# A minibinder against a helical surface of a radical SAM protein

The target was a protein from Bacillales annotated as a radical SAM protein, and the sequence used may represent just one domain of it. The site lay along two helices and the short loop joining them, a surface of mixed aliphatic, aromatic and polar side chains.

Target sequence: MEDVFILDKRLGIAVPVLDGEWEEYPQEERQEILFTWEKIRGGIPDRISELETQINRRQDQLADEENFELSCKLNSEIADLASIINDLWLWYRANQEIGGKLHR

Starting minibinder, 93 residues: MSDDDDLSPEERLERLVERLAEVYRGGDRREIEEIFEEIVEVGRDRPDLRLLLRMVRRILRMLRDPDVDPRVIEITIKSFVQLFAKYIRKQRQ

Structure prediction before any mutation:
């Protein structure tokens, strides 16, 4: 079961990485995967809140930073954090798609 | 783009960013995208704008991606407006 979930350091959560097709997994194992994912998914809002705090801190730093190159770096970091939040929301909404029915 | 005026590129960019600051909260998404596209056009041949344009292009990619939450786009535009204000102050010194 732990072999299915791999920590994504950028996102700060473990995400499922299947070795093979979802339908090839035994039904009991599929149920365990879904249960584990629901526990991880439940922590996504707290992770997003933490990232929002990091954005706010950098916005405050940007307001006071006088060096333009460092200001550009702070803005890039804000954009990176916002991208992480967006990807976490996509995972949060993807609950029904883990079962190998992922199509967009 | 020319608006019948003899505005410098910096003056055109300032006007565009002022318009952006007015509309990015709840404004028409197409209008916002067109403003950023014009910023790229005005600045594409300016080496001193390279860092700003990298950020503008990132925002354009977000605007064009249907999976990107509007709140995320708003955060990024807000910080870009702040950054551009710093650029303009630097140019006036």

All structures and effects on binding described here were computed, so they are plausible estimates and not measurements.

The binder met the target mainly through its third and fourth helices and the loop between them. A script chose the swaps, and each candidate was built on, and compared with, the best design so far, called the template.

## The binder's loop and fourth helix

The first candidate carried D48S + D69F. Both were loop residues: D48 had no lasting contact with the target, while D69 hydrogen bonded through its backbone to target N86. Predicted binding became much stronger, and this design became the template. S48 remained out of contact, but F69 kept the backbone bond and lay against target W89, L90 and R93. Elsewhere, binder R71 formed a salt bridge with target E52, and binder I75 reached target I55. The ring probably mattered most, covering a largely nonpolar patch poorly suited to aspartate, though the swaps were not tested separately.

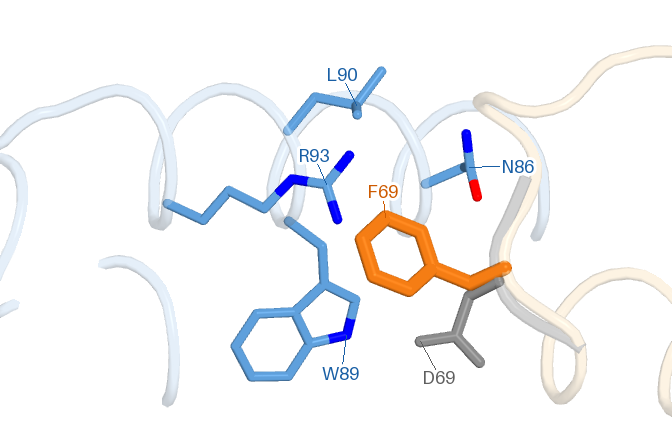
D69F beside target N86, W89, L90 and R93, with the old side chain in gray, the new one in orange and target residues in blue. The close-ups each come from a single predicted structure, whose polar contacts are dashed; a bond that most other predictions lack is treated as absent in the text.

V72Y + S79M altered the fourth helix, where V72 rested on target A82 and N86, and S79 hydrogen bonded to target N75 while touching I78. Predicted binding was essentially unchanged, and the template stayed. Y72 extended to target I85 and W89, hydrogen bonding to the latter, and M79 reached target Q59. However, binder I75 and Q82 lost their contacts with target I55 and L62, so gains and losses may have cancelled.

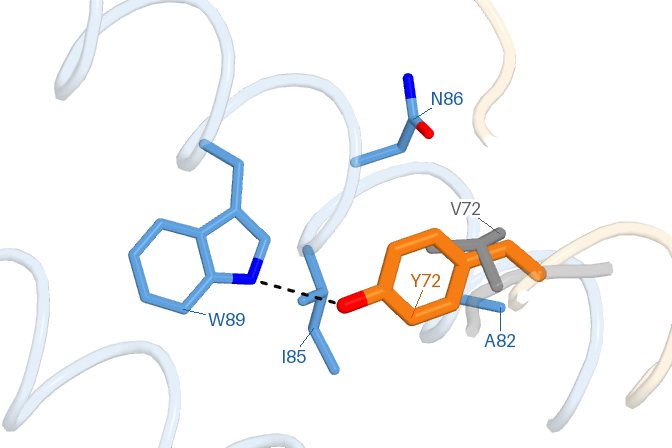
V72Y with target A82, I85, N86 and W89.

In I75S + K78T, the isoleucine being replaced leaned on target I55, and the lysine only grazed target Q59. This candidate was predicted to bind much more weakly. S75, T78 and the binder's S79 all engaged target Q59, but the contact with target I55 disappeared, as did the bond from S79 to target N75. New polar contacts apparently could not replace the burial of an aliphatic side chain.

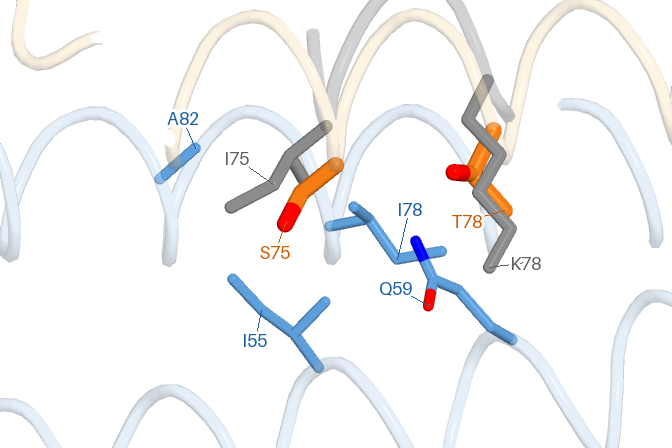
I75S + K78T with target I55, Q59, I78 and A82.

F69A + K90I replaced the ring lying on target W89, L90 and R93, along with a lysine touching target F68. Predicted binding weakened. I90 still met target F68, whereas A69 retained only the backbone bond to target N86. The likeliest cause was that a methyl group left the patch around target W89 uncovered.

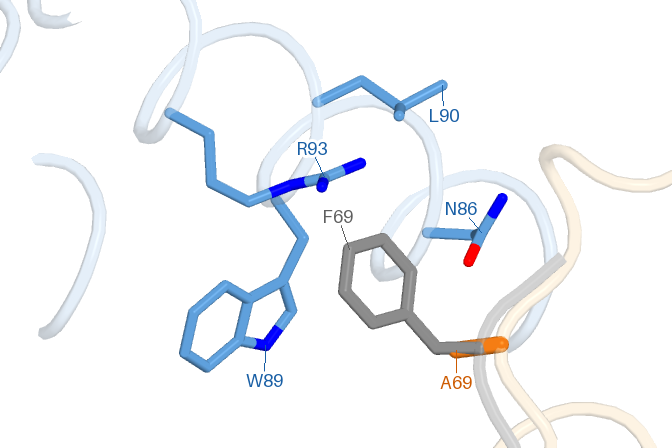
F69A with target N86, W89, L90 and R93.

M55N + I75N exchanged a third-helix methionine that touched target N75 and the isoleucine resting on target I55. The result was much weaker predicted binding. Binder N55 hydrogen bonded to target N75, and the new asparagine at binder position 75 made a backbone bond to target Q59, but the original packing was gone at both positions. Polar groups must shed water to pair up, so these bonds probably repaid little of the lost hydrophobic contact.

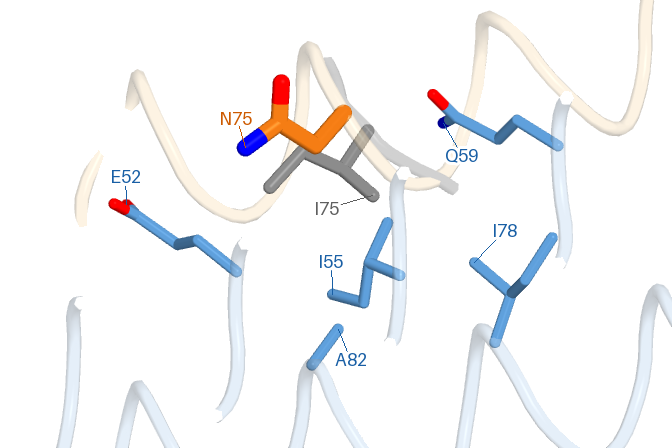
I75N with target E52, I55, Q59, I78 and A82.

## The binder's outer scaffold

D6T + V40I changed a loop residue near the binder's N terminus and a residue in its second helix, neither in regular contact with the target. Predicted binding held steady, and the swaps were not kept. T6 and I40 also stayed clear of the target, which presumably explains the indifference.

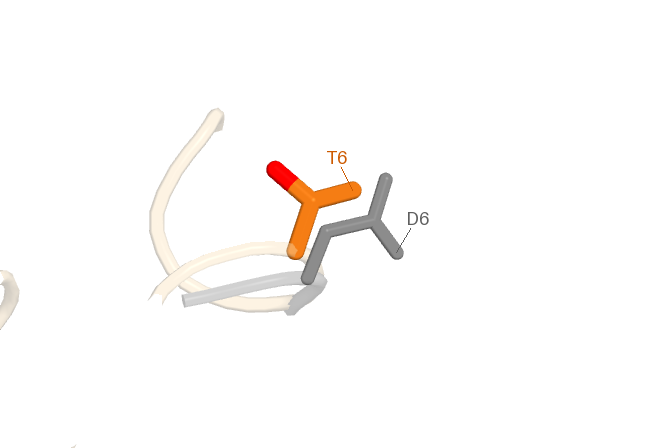
D6T, with no target residue near enough to be drawn.

## The patches around target F68 and W89

F69L + L83Q involved both ends of the interface. Binder F69 covered target W89, L90 and R93, while L83, on the fourth helix, sat among target F68, S71, C72 and N75. Predicted binding was about the same, and the template was retained. The L69 side chain reached only target W89. Q83 left target F68 but touched L62, S71 and C72 and hydrogen bonded to N75. Leucine may have preserved enough nonpolar cover, while a flexible, neutral amide seemed to suit the partly polar surroundings of position 83.

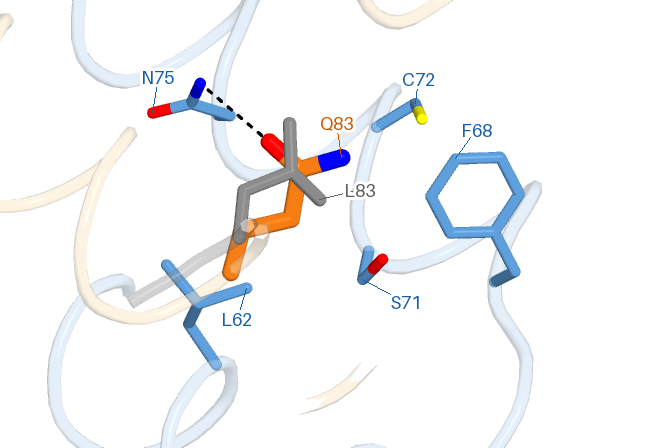
L83Q with target L62, F68, S71, C72 and N75.

F69L + L83F started from the same two residues, on the target's W89 and F68 patches respectively. Here predicted binding was weaker than the template's. F83 kept the partners of the old leucine, but binder L51 and L52 lost their hold on target C72 and F68. Since this candidate differed from the preceding one only at position 83, phenylalanine was the poorer fit there, perhaps because its bulk displaced the neighboring third helix.

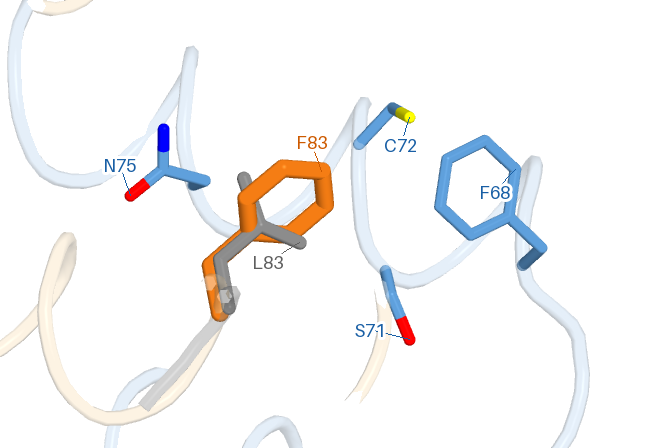
L83F with target F68, S71, C72 and N75.

F69Q + L83H again replaced the ring on target W89 and the leucine beside target F68. Predicted binding fell sharply. Q69 hydrogen bonded to target R93 but gave up the ring's packing. H83 touched target L62, F68, S71 and C72, while binder K86 lost contacts with target L62 and A63. An uncovered nonpolar patch and a rigid ring at position 83 could both have contributed.

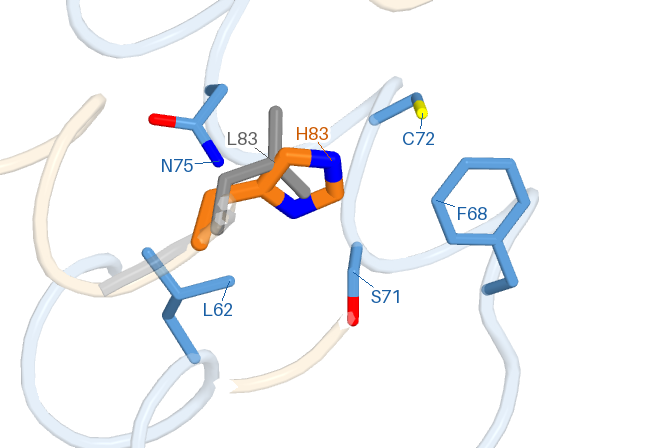
L83H with target L62, F68, S71, C72 and N75.

F69D + V72A restored the original aspartate in place of the ring on target W89, L90 and R93, and shortened the valine on target A82 and N86. Much weaker binding was predicted. D69 touched and hydrogen bonded to target W89 without reaching L90 or R93, and A72 scarcely met the valine's former partners. Binder D67 also lost its backbone bond to target N86, suggesting that this end of the interface had loosened as its nonpolar support was removed.

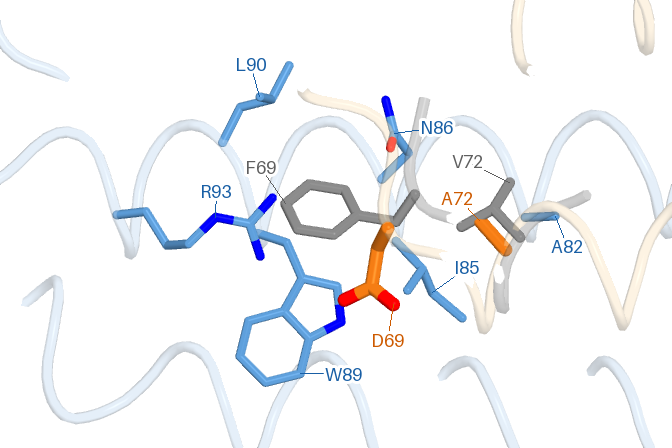
F69D + V72A with target A82, I85, N86, W89, L90 and R93.

L52I + L83K changed two leucines that both touched target F68, with L83 also meeting target S71, C72 and N75. Predicted binding came out weaker. I52 maintained its contact, but K83 turned toward the backbone of target L62 and E65, abandoning F68, C72 and N75. Binder K86 lost its own bond to target L62, so the two lysines may have competed for the same carbonyl groups.

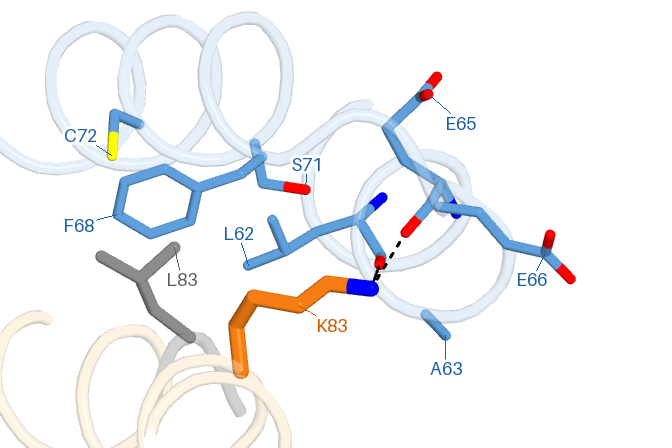
L83K with target L62, E65, F68, S71, C72 and their neighbors.

D67R + L83V paired another swap of the leucine beside target F68 with one in the binder's loop, where D67 touched target L90 and made a backbone bond to target N86. Predicted binding grew stronger, and both swaps entered the template. R67 kept the aspartate's contacts. V83 sat among target L62, F68, S71 and N75, leaving target C72 to binder M55. The compact valine may have let the helices settle together, and arginine may have suited the target's net negative charge, but their contributions could not be separated.

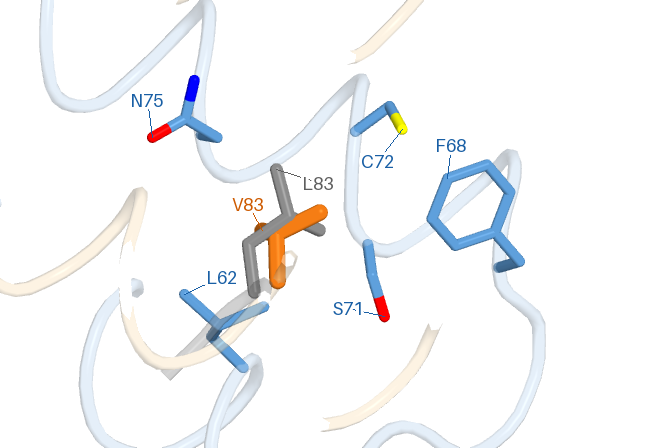
L83V with target L62, F68, S71, C72 and N75.

## The third helix and the far end of the fourth

R58I + K86R altered two basic residues. Binder R58 touched target A79 and formed a salt bridge with D80, while binder K86 lay against target L62 and S71 and bonded to the backbone of L62 and E65. Relative to the new template, predicted binding was weaker. I58 made no lasting contact, and R86 added a bond to the backbone of target A63 but lost the lysine's packing. Either that loss or the missing salt bridge could have been responsible.

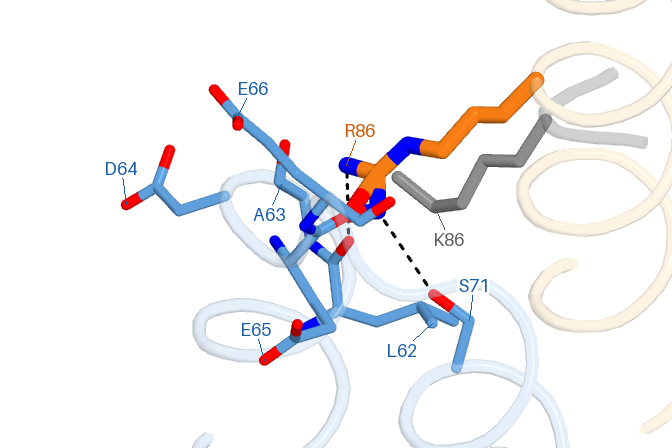
K86R with target L62, A63, D64, E65, E66 and S71.

L51A + Y87F trimmed a leucine touching target C72 and removed the hydroxyl from a tyrosine on target F68. There was no clear change in predicted binding, so the template stood. A51 only brushed the target, while F87 kept the aromatic contact. Neither the leucine's bulk nor the hydroxyl appeared essential.

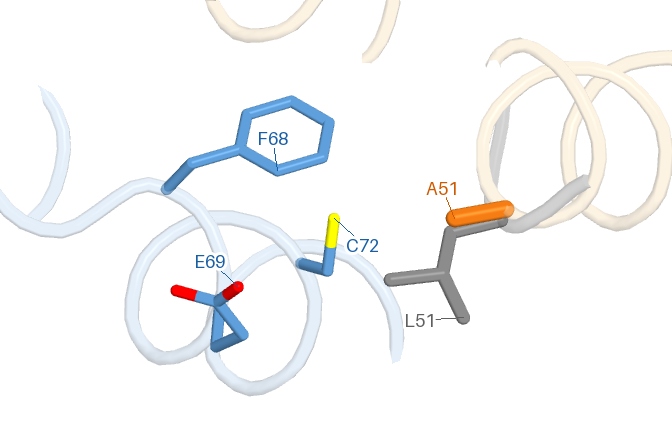
L51A with target F68, E69 and C72.

V83D + K90V replaced the valine among target L62, F68, S71 and N75, and a lysine that by then only skimmed target F68. Predicted binding was far weaker. D83 hydrogen bonded to target S71 and N75 but lost L62 and F68, and V90 remained marginal. The cost of burying a carboxylate without a countercharge was the likely explanation.

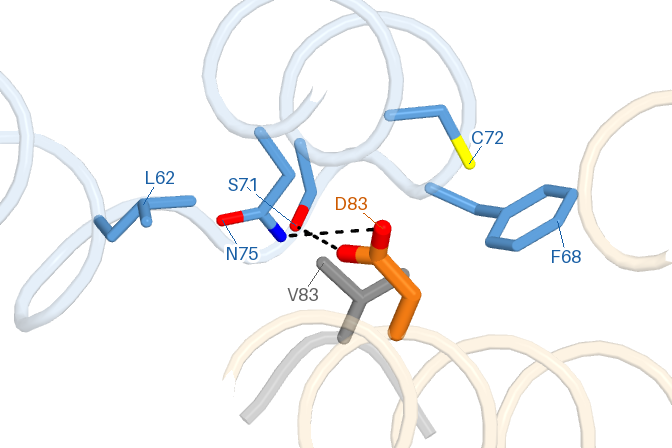
V83D with target L62, F68, S71, C72 and N75.

## Along the target helix from N75 to R93

F69Y + S79V added a hydroxyl to the ring on target N86, W89, L90 and R93, and replaced the serine that bonded to target N75 and touched I78. The prediction was for much weaker binding. Y69 still covered target W89 and L90 but no longer R93, and V79 touched target N75 and I78 without the hydrogen bond. Valine may have left the target's amide unsatisfied, although these modest contact changes did not fully explain so large a drop.

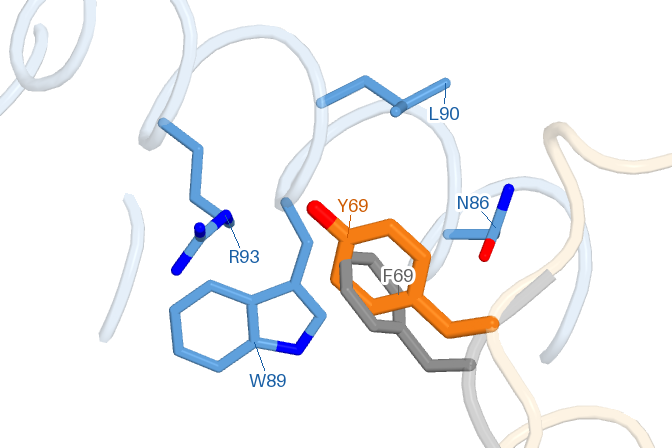
F69Y with target N86, W89, L90 and R93.

R71Q + T76N changed the early part of the fourth helix. In this template R71 no longer had a stable partner, and T76 lay only lightly against target N75, A79 and A82. Predicted binding strengthened, and both swaps were kept. Q71 hydrogen bonded to target E52 and W89, linking the two target helices, and N76 settled on target A79. Binder I75 also gained target A82, although binder F69 and K86 lost some packing. The pair probably helped by engaging underused positions while keeping the main nonpolar side chains in place.

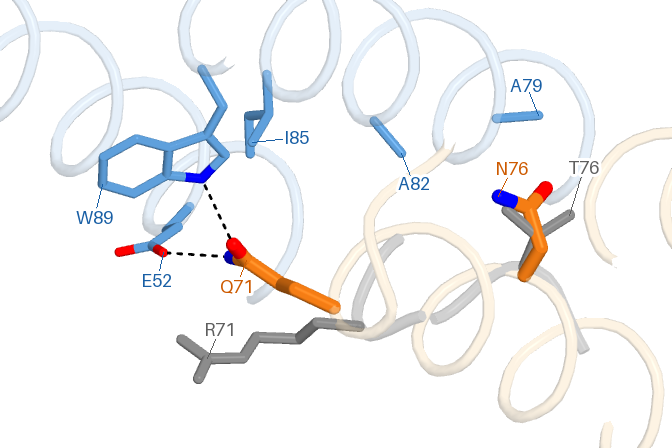
R71Q + T76N with target E52, A79, A82, I85 and W89.

## The interface as a whole

That candidate was the best overall. It carried D48S + D67R + D69F + R71Q + T76N + L83V, and its predicted binding was much stronger than that of the starting design, with a confidently modelled interface.

Final sequence: MSDDDDLSPEERLERLVERLAEVYRGGDRREIEEIFEEIVEVGRDRPSLRLLLRMVRRILRMLRDPRVFPQVIEINIKSFVQVFAKYIRKQRQ

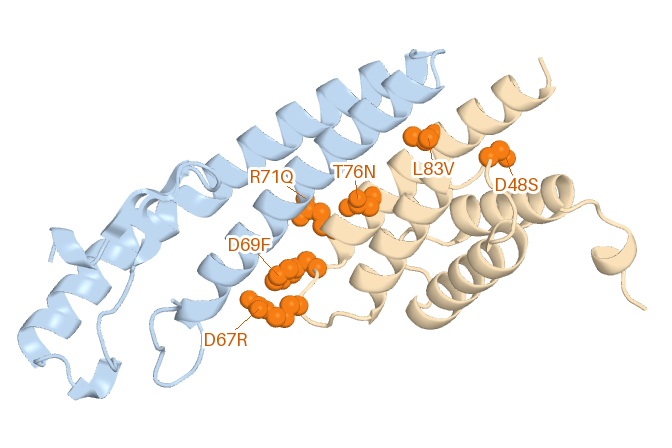
The final complex, with the target in pale blue, the binder in pale orange and side chains that differ from the start as orange spheres.

Because swaps came in pairs, preferences at single positions remain inferences. The predictions favored nonpolar anchors spread along the site: phenylalanine at binder position 69 over target W89 and L90, isoleucine at 75 against target I55, and a modest, uncharged side chain at 83 beside target L62 and F68. Valine filled that role in the best design, while glutamine there was tolerated together with leucine at 69.

Around these anchors, the favored binder had backbone bonds from its loop to target N86, glutamine at 71 bridging target E52 and W89, asparagine at 76 on target A79, serine at 79 bonding to target N75, and lysine at 86 reaching the backbone of target L62. The predictions disfavored candidates with alanine or polar groups at 69, small polar residues at 75, and rings or charges at 83. Against this target, they favored hydrogen bonds added beside the hydrophobic anchors over hydrogen bonds made in their place.